The target is a DUF1330 domain-containing protein from Bacteroidota, and the sequence here may cover just one domain of it.

Target sequence: MEPNTSERLYITLLLFVKGGKENVFLEYEAAVLPILPKYNGMLHYRIRPEQTAYIQPKEDVPYEIHLVSFASDTDFDNYRQDPERQQYTPLFQESVEKIVLVKGHIMS

Starting binder, a nanobody (VHH) numbered sequentially along its chain: QLQLVESGGGLVQAGGSLRLSCTASGSTIRMGWFRQGPGKEREFVAVIFVSSGRKYYVDSVKGRFTISRDNAKNTLYLQMNSLKSEDTAVYYCAAVSTNNVDKRYWGKGTRVTVSS

Modelled complex:
Amino acid sequence: MEPNTSERLYITLLLFVKGGKENVFLEYEAAVLPILPKYNGMLHYRIRPEQTAYIQPKEDVPYEIHLVSFASDTDFDNYRQDPERQQYTPLFQESVEKIVLVKGHIMS
Amino acid sequence: QLQLVESGGGLVQAGGSLRLSCTASGSTIRMGWFRQGPGKEREFVAVIFVSSGRKYYVDSVKGRFTISRDNAKNTLYLQMNSLKSEDTAVYYCAAVSTNNVDKRYWGKGTRVTVSS
Repeated sequence: MEPNTSERLYITLLLFVKGGKENVFLEYEAAVLPILPKYNGMLHYRIRPEQTAYIQPKEDVPYEIHLVSFASDTDFDNYRQDPERQQYTPLFQESVEKIVLVKGHIMS
Repeated sequence: QLQLVESGGGLVQAGGSLRLSCTASGSTIRMGWFRQGPGKEREFVAVIFVSSGRKYYVDSVKGRFTISRDNAKNTLYLQMNSLKSEDTAVYYCAAVSTNNVDKRYWGKGTRVTVSS
């Protein structure tokens, strides 16, 4: 059963990975993405742009782009605070240079 | 579809040891153990990442439980020492496949009962 999409929180993430740490980042993803359903979260897109997908980017090219959603802001907050997820913070710190995170709701 | 088959559960006295096993039918990025005690939510116990060998444990089992993997047999182990009554639970093998990193697959579970 799908959540009520008029209330869902949608999050776009641009994930910038440190050079040479891509495998650590992939381990981080395999650790945290499977936790999403526990908090009514869904992964809609996980995109790794091809090397040629960017035409003259200035300097910051994301390694991956994600679209996720949660049934509420509370569910998102609880996901970030999940005790298992918190154990994986060192993988994030080792692999991720920065993220750009944008919250919103789908417009009808 | 990734399939996981657990074994090794049983009845053991407090202070005893038990070794759980789980065999996976396909390629995995990470494998781990969760447990569900009577009237409780399923909780994380331990995980191992296949390529790096990194291991993580819930605090309550650190120093007592050891997760390991035999790559040739595609088999995950949980060595449980110094067992306590609080460790009584159904233990579930869990894995994330190489092909679908956002999905966690579960075994049917194996029961561990620690008597005093």

The site is mostly helical. One stretch of the target supplies Glu27, Ala30, Ala31, Leu33 and Pro34, and another supplies Glu84, Gln87, Tyr88, Leu91 and Glu94, with strand residues Leu43 and Arg46 alongside. All structures and binding effects here come from computation, not measurement.

Round 1 puts isoleucine in place of the binder's Val101, which rests against target Arg46. With this mutation, predicted affinity increases. Ile101 keeps Arg46 and also reaches target Leu26, Glu29 and Ala30, so the extra carbon probably fills space beside the helix. This variant becomes the current lead.

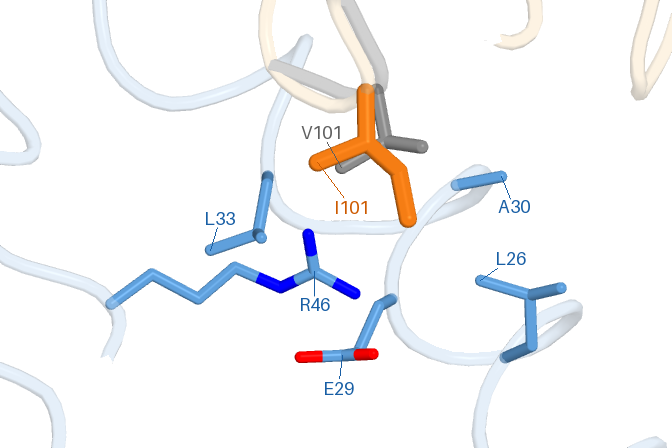
Isoleucine (orange) in place of Val101 (gray), with target Leu26, Glu29, Ala30, Leu33 and Arg46 in blue. These views use one predicted model apiece and draw its polar contacts as dashes; the text follows the consensus of the predictions, so the two can differ.

Round 2 tries aspartate in place of Tyr56, whose ring lies against target Gln87, Tyr88 and Leu91. The mutation is predicted to impair binding severely. No reliable bound structure emerges, but a short, charged side chain is probably a poor partner for this largely nonpolar patch.

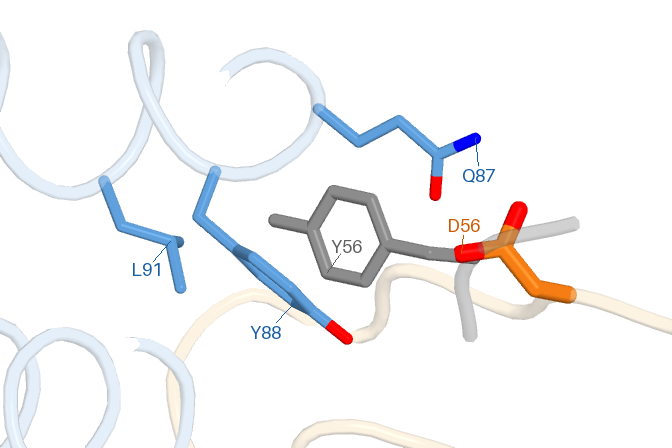
Aspartate in place of Tyr56, with target Gln87, Tyr88 and Leu91.

Round 3 tests leucine in place of Phe49, which spans target Glu27, Ala31, Tyr88 and Leu91. Swap it in and the nanobody ends up a weaker predicted binder. Leu49 retains only Glu27. Binder Arg30 also loses its hold on target Ala30, and binder Arg54 its salt bridge to Glu27, suggesting that the ring helps seat its neighbours.

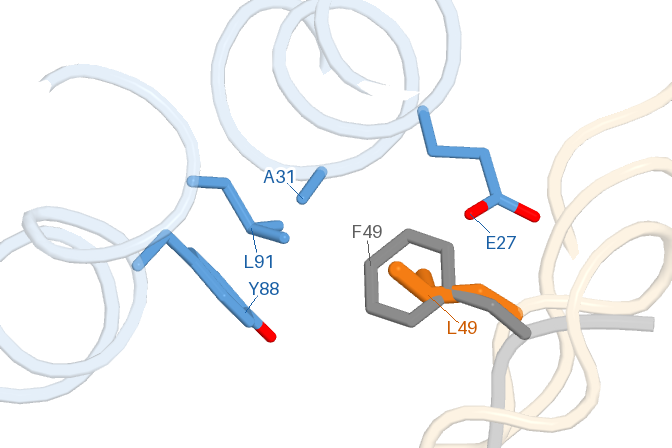
Leucine in place of Phe49, with target Glu27, Ala31, Tyr88 and Leu91.

Round 4 has alanine in place of Ser51, which only grazes target Glu27. Affinity is expected to stay about where it is. Alanine makes the same glancing contact, so the hydroxyl seems to contribute little. The current lead keeps serine.

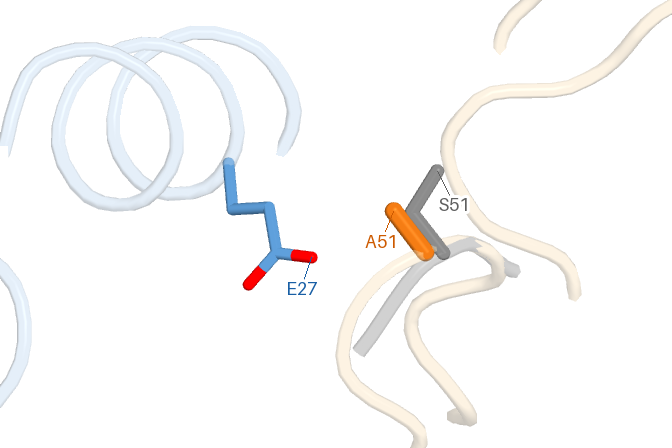
Alanine in place of Ser51, with target Glu27.

Round 5 puts tyrosine in place of Phe49, the ring set among target Glu27, Ala31, Tyr88 and Leu91. This greatly impairs modelled binding. The variant cannot be placed on the target with confidence. The added hydroxyl may lack room, or be buried without a hydrogen-bond partner.

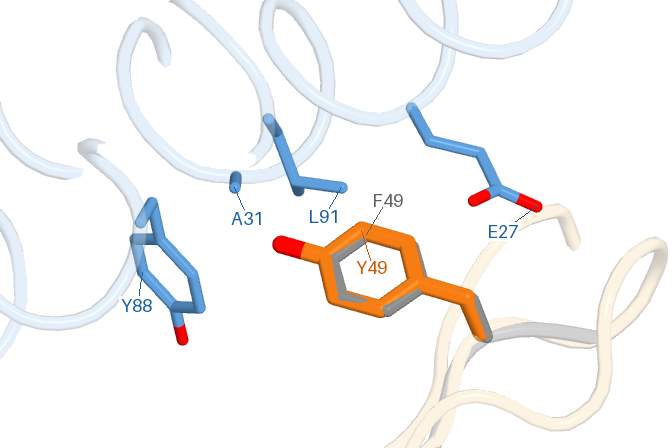
Tyrosine in place of Phe49, laid onto the current lead's pose, with target Glu27, Ala31, Tyr88 and Leu91.

Round 6 tries lysine in place of Tyr56, which covers target Gln87, Tyr88 and Leu91. With lysine swapped in, the design is predicted to be a far weaker binder. Its bound arrangement is uncertain. Since aspartate also fares badly, the patch seems to disfavor charge of either sign.

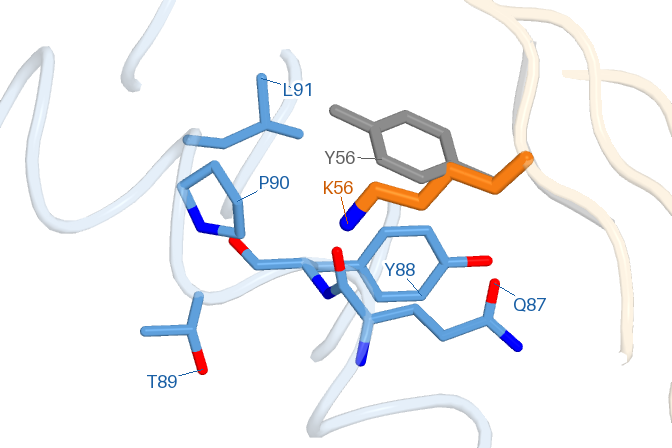
Lysine in place of Tyr56, laid onto the current lead's pose, with target Gln87 through Leu91.

Round 7 tests phenylalanine in place of Asp102, which sits against target Leu33 and Leu43. Computed affinity decreases sharply. The ring meets both leucines, and binder Phe34 gains contact with target Glu84. However, binder Ile101 loses target Leu26 and Glu29, and binder Arg30 no longer packs against target Ala30. The added bulk may lever these neighbours off the helix.

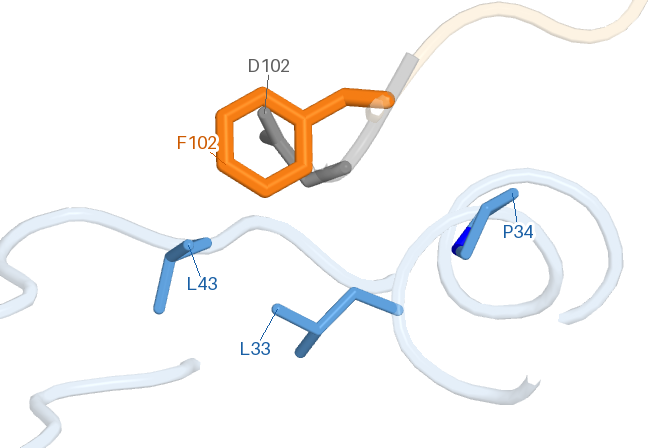
Phenylalanine in place of Asp102, with target Leu33, Pro34 and Leu43.

Round 8 has methionine in place of Val96, which touches target Ala30 and Pro34. The mutation is expected to impair binding badly. There is no dependable complex to inspect, though the longer side chain may not fit so close to the helix.

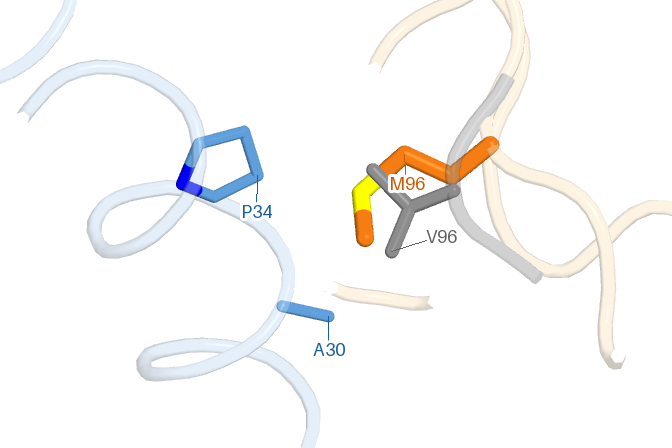
Methionine in place of Val96, with target Ala30 and Pro34.

Round 9 puts histidine in place of Arg54, which forms salt bridges with target Glu27 and Glu94 and leans on Leu91. Swap it in and the nanobody ends up a much weaker predicted binder. No clear binding mode results. Histidine is shorter and mostly neutral, so it probably cannot bridge the glutamates.

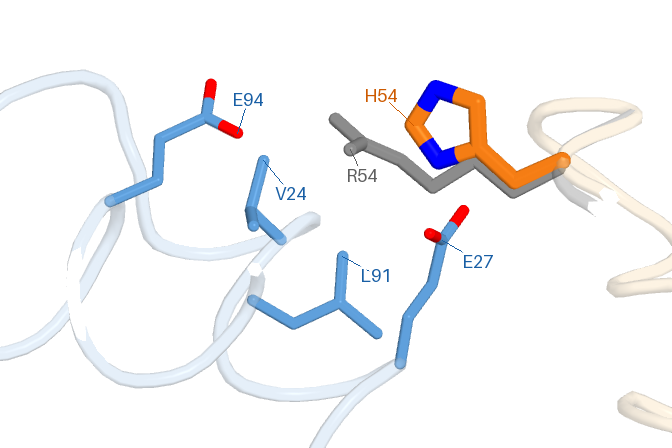
Histidine in place of Arg54, with target Val24, Glu27, Leu91 and Glu94.

Round 10 tries proline in place of Arg54, the link between target Glu27 and Glu94. Predicted affinity falls steeply. The binder's placement is unresolved. Proline offers the glutamates no charge and may also distort the loop.

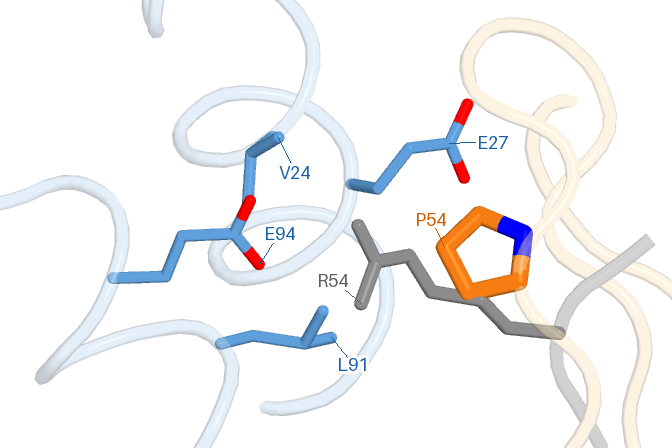
Proline in place of Arg54, with target Val24, Glu27, Leu91 and Glu94.

Round 11 tests tryptophan in place of Arg104, which lies on target Pro34 and forms a salt bridge with Glu84. This strongly impairs computed binding. Trp104 loses the bridge and only skims Pro34. Binder Phe44, Val47 and Val96 also part from target Glu84, Tyr88 and Pro34 respectively, suggesting that the broad, rigid ring unsettles the wider interface.

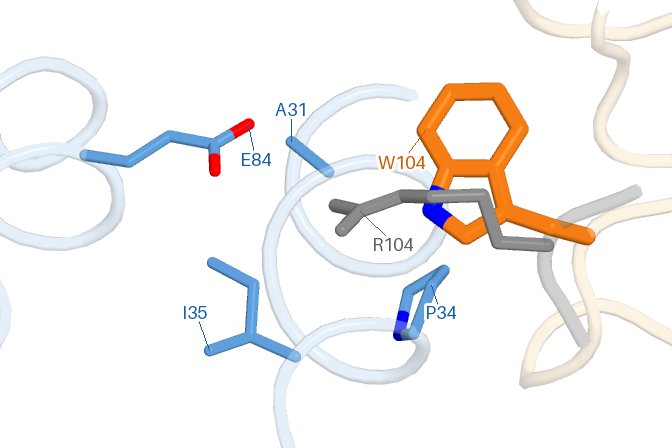
Tryptophan in place of Arg104, with target Ala31, Pro34, Ile35 and Glu84.

Round 12 has alanine in place of Asp102, the residue against target Leu33 and Leu43. Swap it in and the design ends up a stronger predicted binder. Ala102 only brushes Leu33, Pro34 and Leu43, so added contact does not explain the gain. More likely, it removes a charge from a nonpolar surface without phenylalanine's bulk. The current lead now carries Ile101 and Ala102.

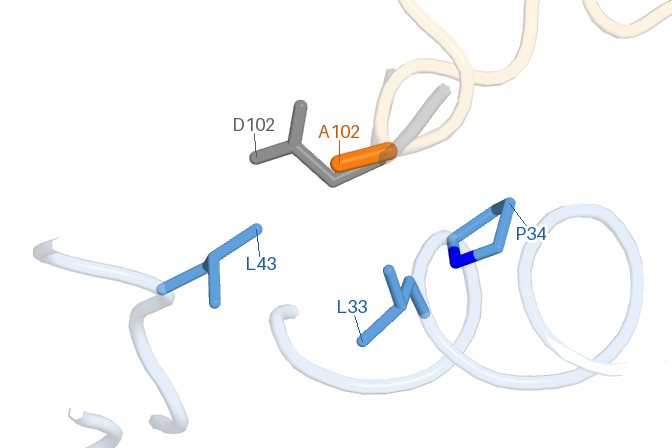
Alanine in place of Asp102, with target Leu33, Pro34 and Leu43.

Round 13 puts tyrosine in place of Arg54, which still pairs with target Glu27 and Glu94 and touches Leu91. Affinity is expected to decrease greatly. No trustworthy pose is found. A ring could in principle cover the leucine, but it cannot supply the salt bridges.

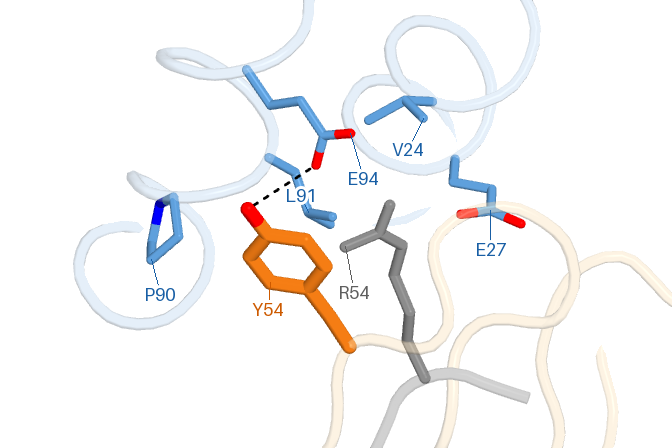
Tyrosine in place of Arg54, with target Val24, Glu27, Pro90, Leu91 and Glu94.

Round 14 tries tryptophan in place of Arg54, beside the same target glutamates and leucine. The mutation is predicted to impair binding severely. The complex is again uncertain. All the replacements tried here give up arginine's long, positively charged side chain, the likeliest common cause.

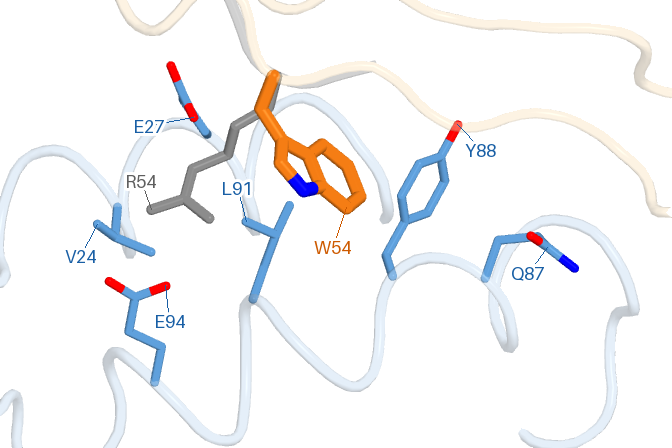
Tryptophan in place of Arg54, laid onto the current lead's pose, with target residues including Glu27, Tyr88, Leu91 and Glu94.

Round 15 tests isoleucine in place of Tyr56, which contacts target Gln87, Tyr88 and Leu91. With this swap, the nanobody comes out a stronger modelled binder. Ile56 keeps Tyr88 and Leu91. Binder Phe44 gains Tyr88 as Val47 and Phe49 lose it, and binder Ser52 gives up its backbone hydrogen bond to target Glu27. These mixed changes do not clearly explain the gain, though a compact hydrophobic side chain may fit the patch more comfortably. Ile56 joins the current lead.

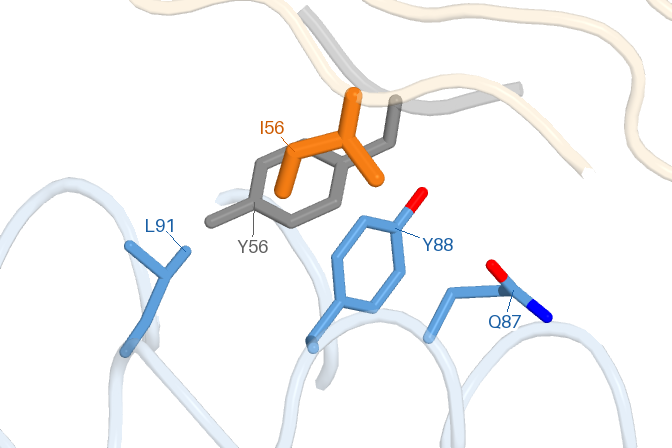
Isoleucine in place of Tyr56, with target Gln87, Tyr88 and Leu91.

Round 16 has methionine in place of Arg104, which meets target Pro34 and pairs with Glu84. Predicted affinity stays roughly put. Met104 keeps Pro34 without the salt bridge. Binder Arg30 gains a hydrogen bond to the backbone of target Ala31, while binder Phe44 loses target Tyr88. A flexible chain on Pro34 may matter more here than charge. The current lead retains arginine.

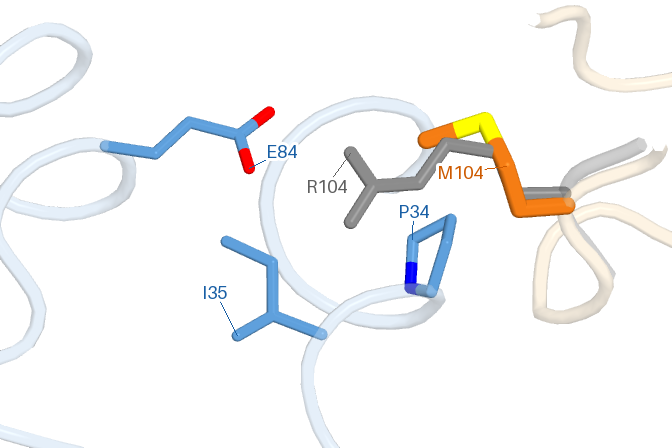
Methionine in place of Arg104, with target Pro34, Ile35 and Glu84.

Round 17 puts glycine in place of Phe49, now touching target Glu27, Ala31 and Leu91. This greatly impairs computed binding. Gly49 hardly reaches Glu27, and binder Arg30 trades its hydrogen bond to the backbone of target Ala30 for a salt bridge with Glu27. Removing the ring probably leaves a hollow in the interface.

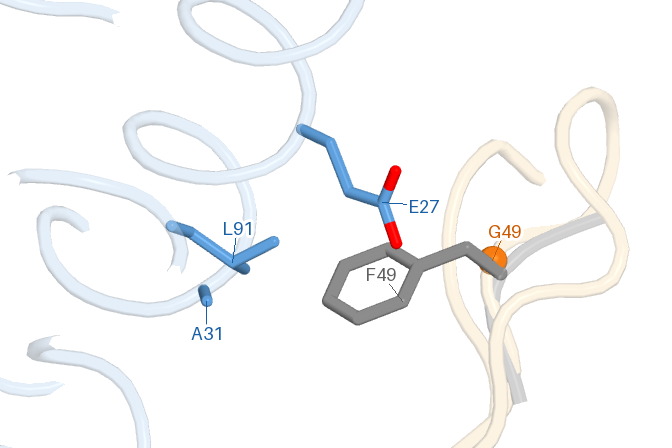
Glycine in place of Phe49, with target Glu27, Ala31 and Leu91.

Round 18 tries methionine in place of Arg30, which lies along target Ala30 and Ala31 and hydrogen-bonds to the Ala30 backbone. Swap it in and the variant is predicted to bind much like the current lead. Met30 covers both alanines without the hydrogen bond. Binder Val96 shifts from target Pro34 to Ala30, and binder Arg104 gains a hydrogen bond to the backbone of target Ala31, which may compensate. Arg30 stays.

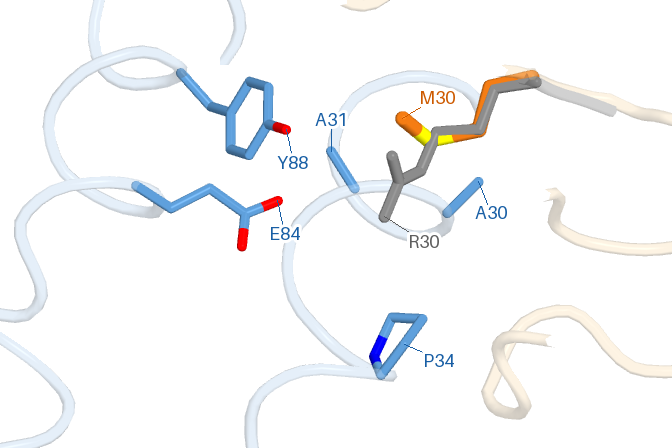
Methionine in place of Arg30, with target Ala30, Ala31, Pro34, Glu84 and Tyr88.

The best design overall comes from round 15, with isoleucine in place of Tyr56, isoleucine in place of Val101 and alanine in place of Asp102. It is predicted to bind far better than the start, and its interface is modelled with confidence.

Final sequence: QLQLVESGGGLVQAGGSLRLSCTASGSTIRMGWFRQGPGKEREFVAVIFVSSGRKIYVDSVKGRFTISRDNAKNTLYLQMNSLKSEDTAVYYCAAVSTNNIAKRYWGKGTRVTVSS

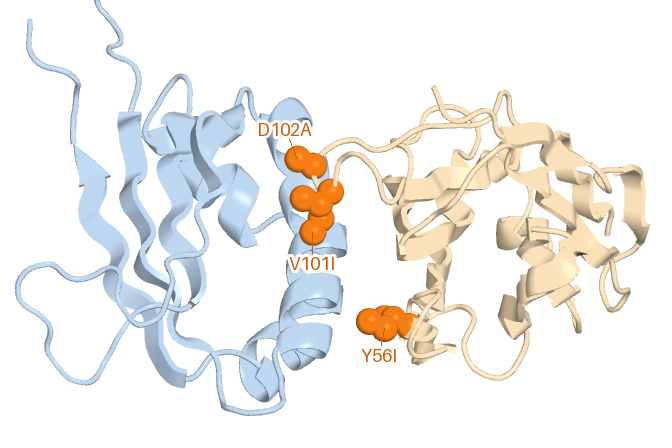
The whole final complex, with the target pale blue, the binder pale orange and side chains that differ from the start as orange spheres.

Against this target, the predictions favor a binder anchored by Phe49 and Arg54. Position 49 wants a plain aromatic ring against target Glu27, Ala31 and Leu91, and position 54 a long, positive side chain reaching target Glu27 and Glu94. Around them, modest hydrophobic residues do best: isoleucine at 56 on target Tyr88 and Leu91, isoleucine at 101 between the helix and target Arg46, valine at 96 by target Pro34, and alanine at 102 near target Leu33 and Leu43. Binder positions 30 and 104 each accept arginine or methionine, which suggests that a long, flexible chain is enough.

The predictions argue against shrinking or hydroxylating Phe49, replacing Arg54 with a ring, placing charge at 56 or an acid at 102, lengthening Val96, and putting bulky aromatics at 102 or 104.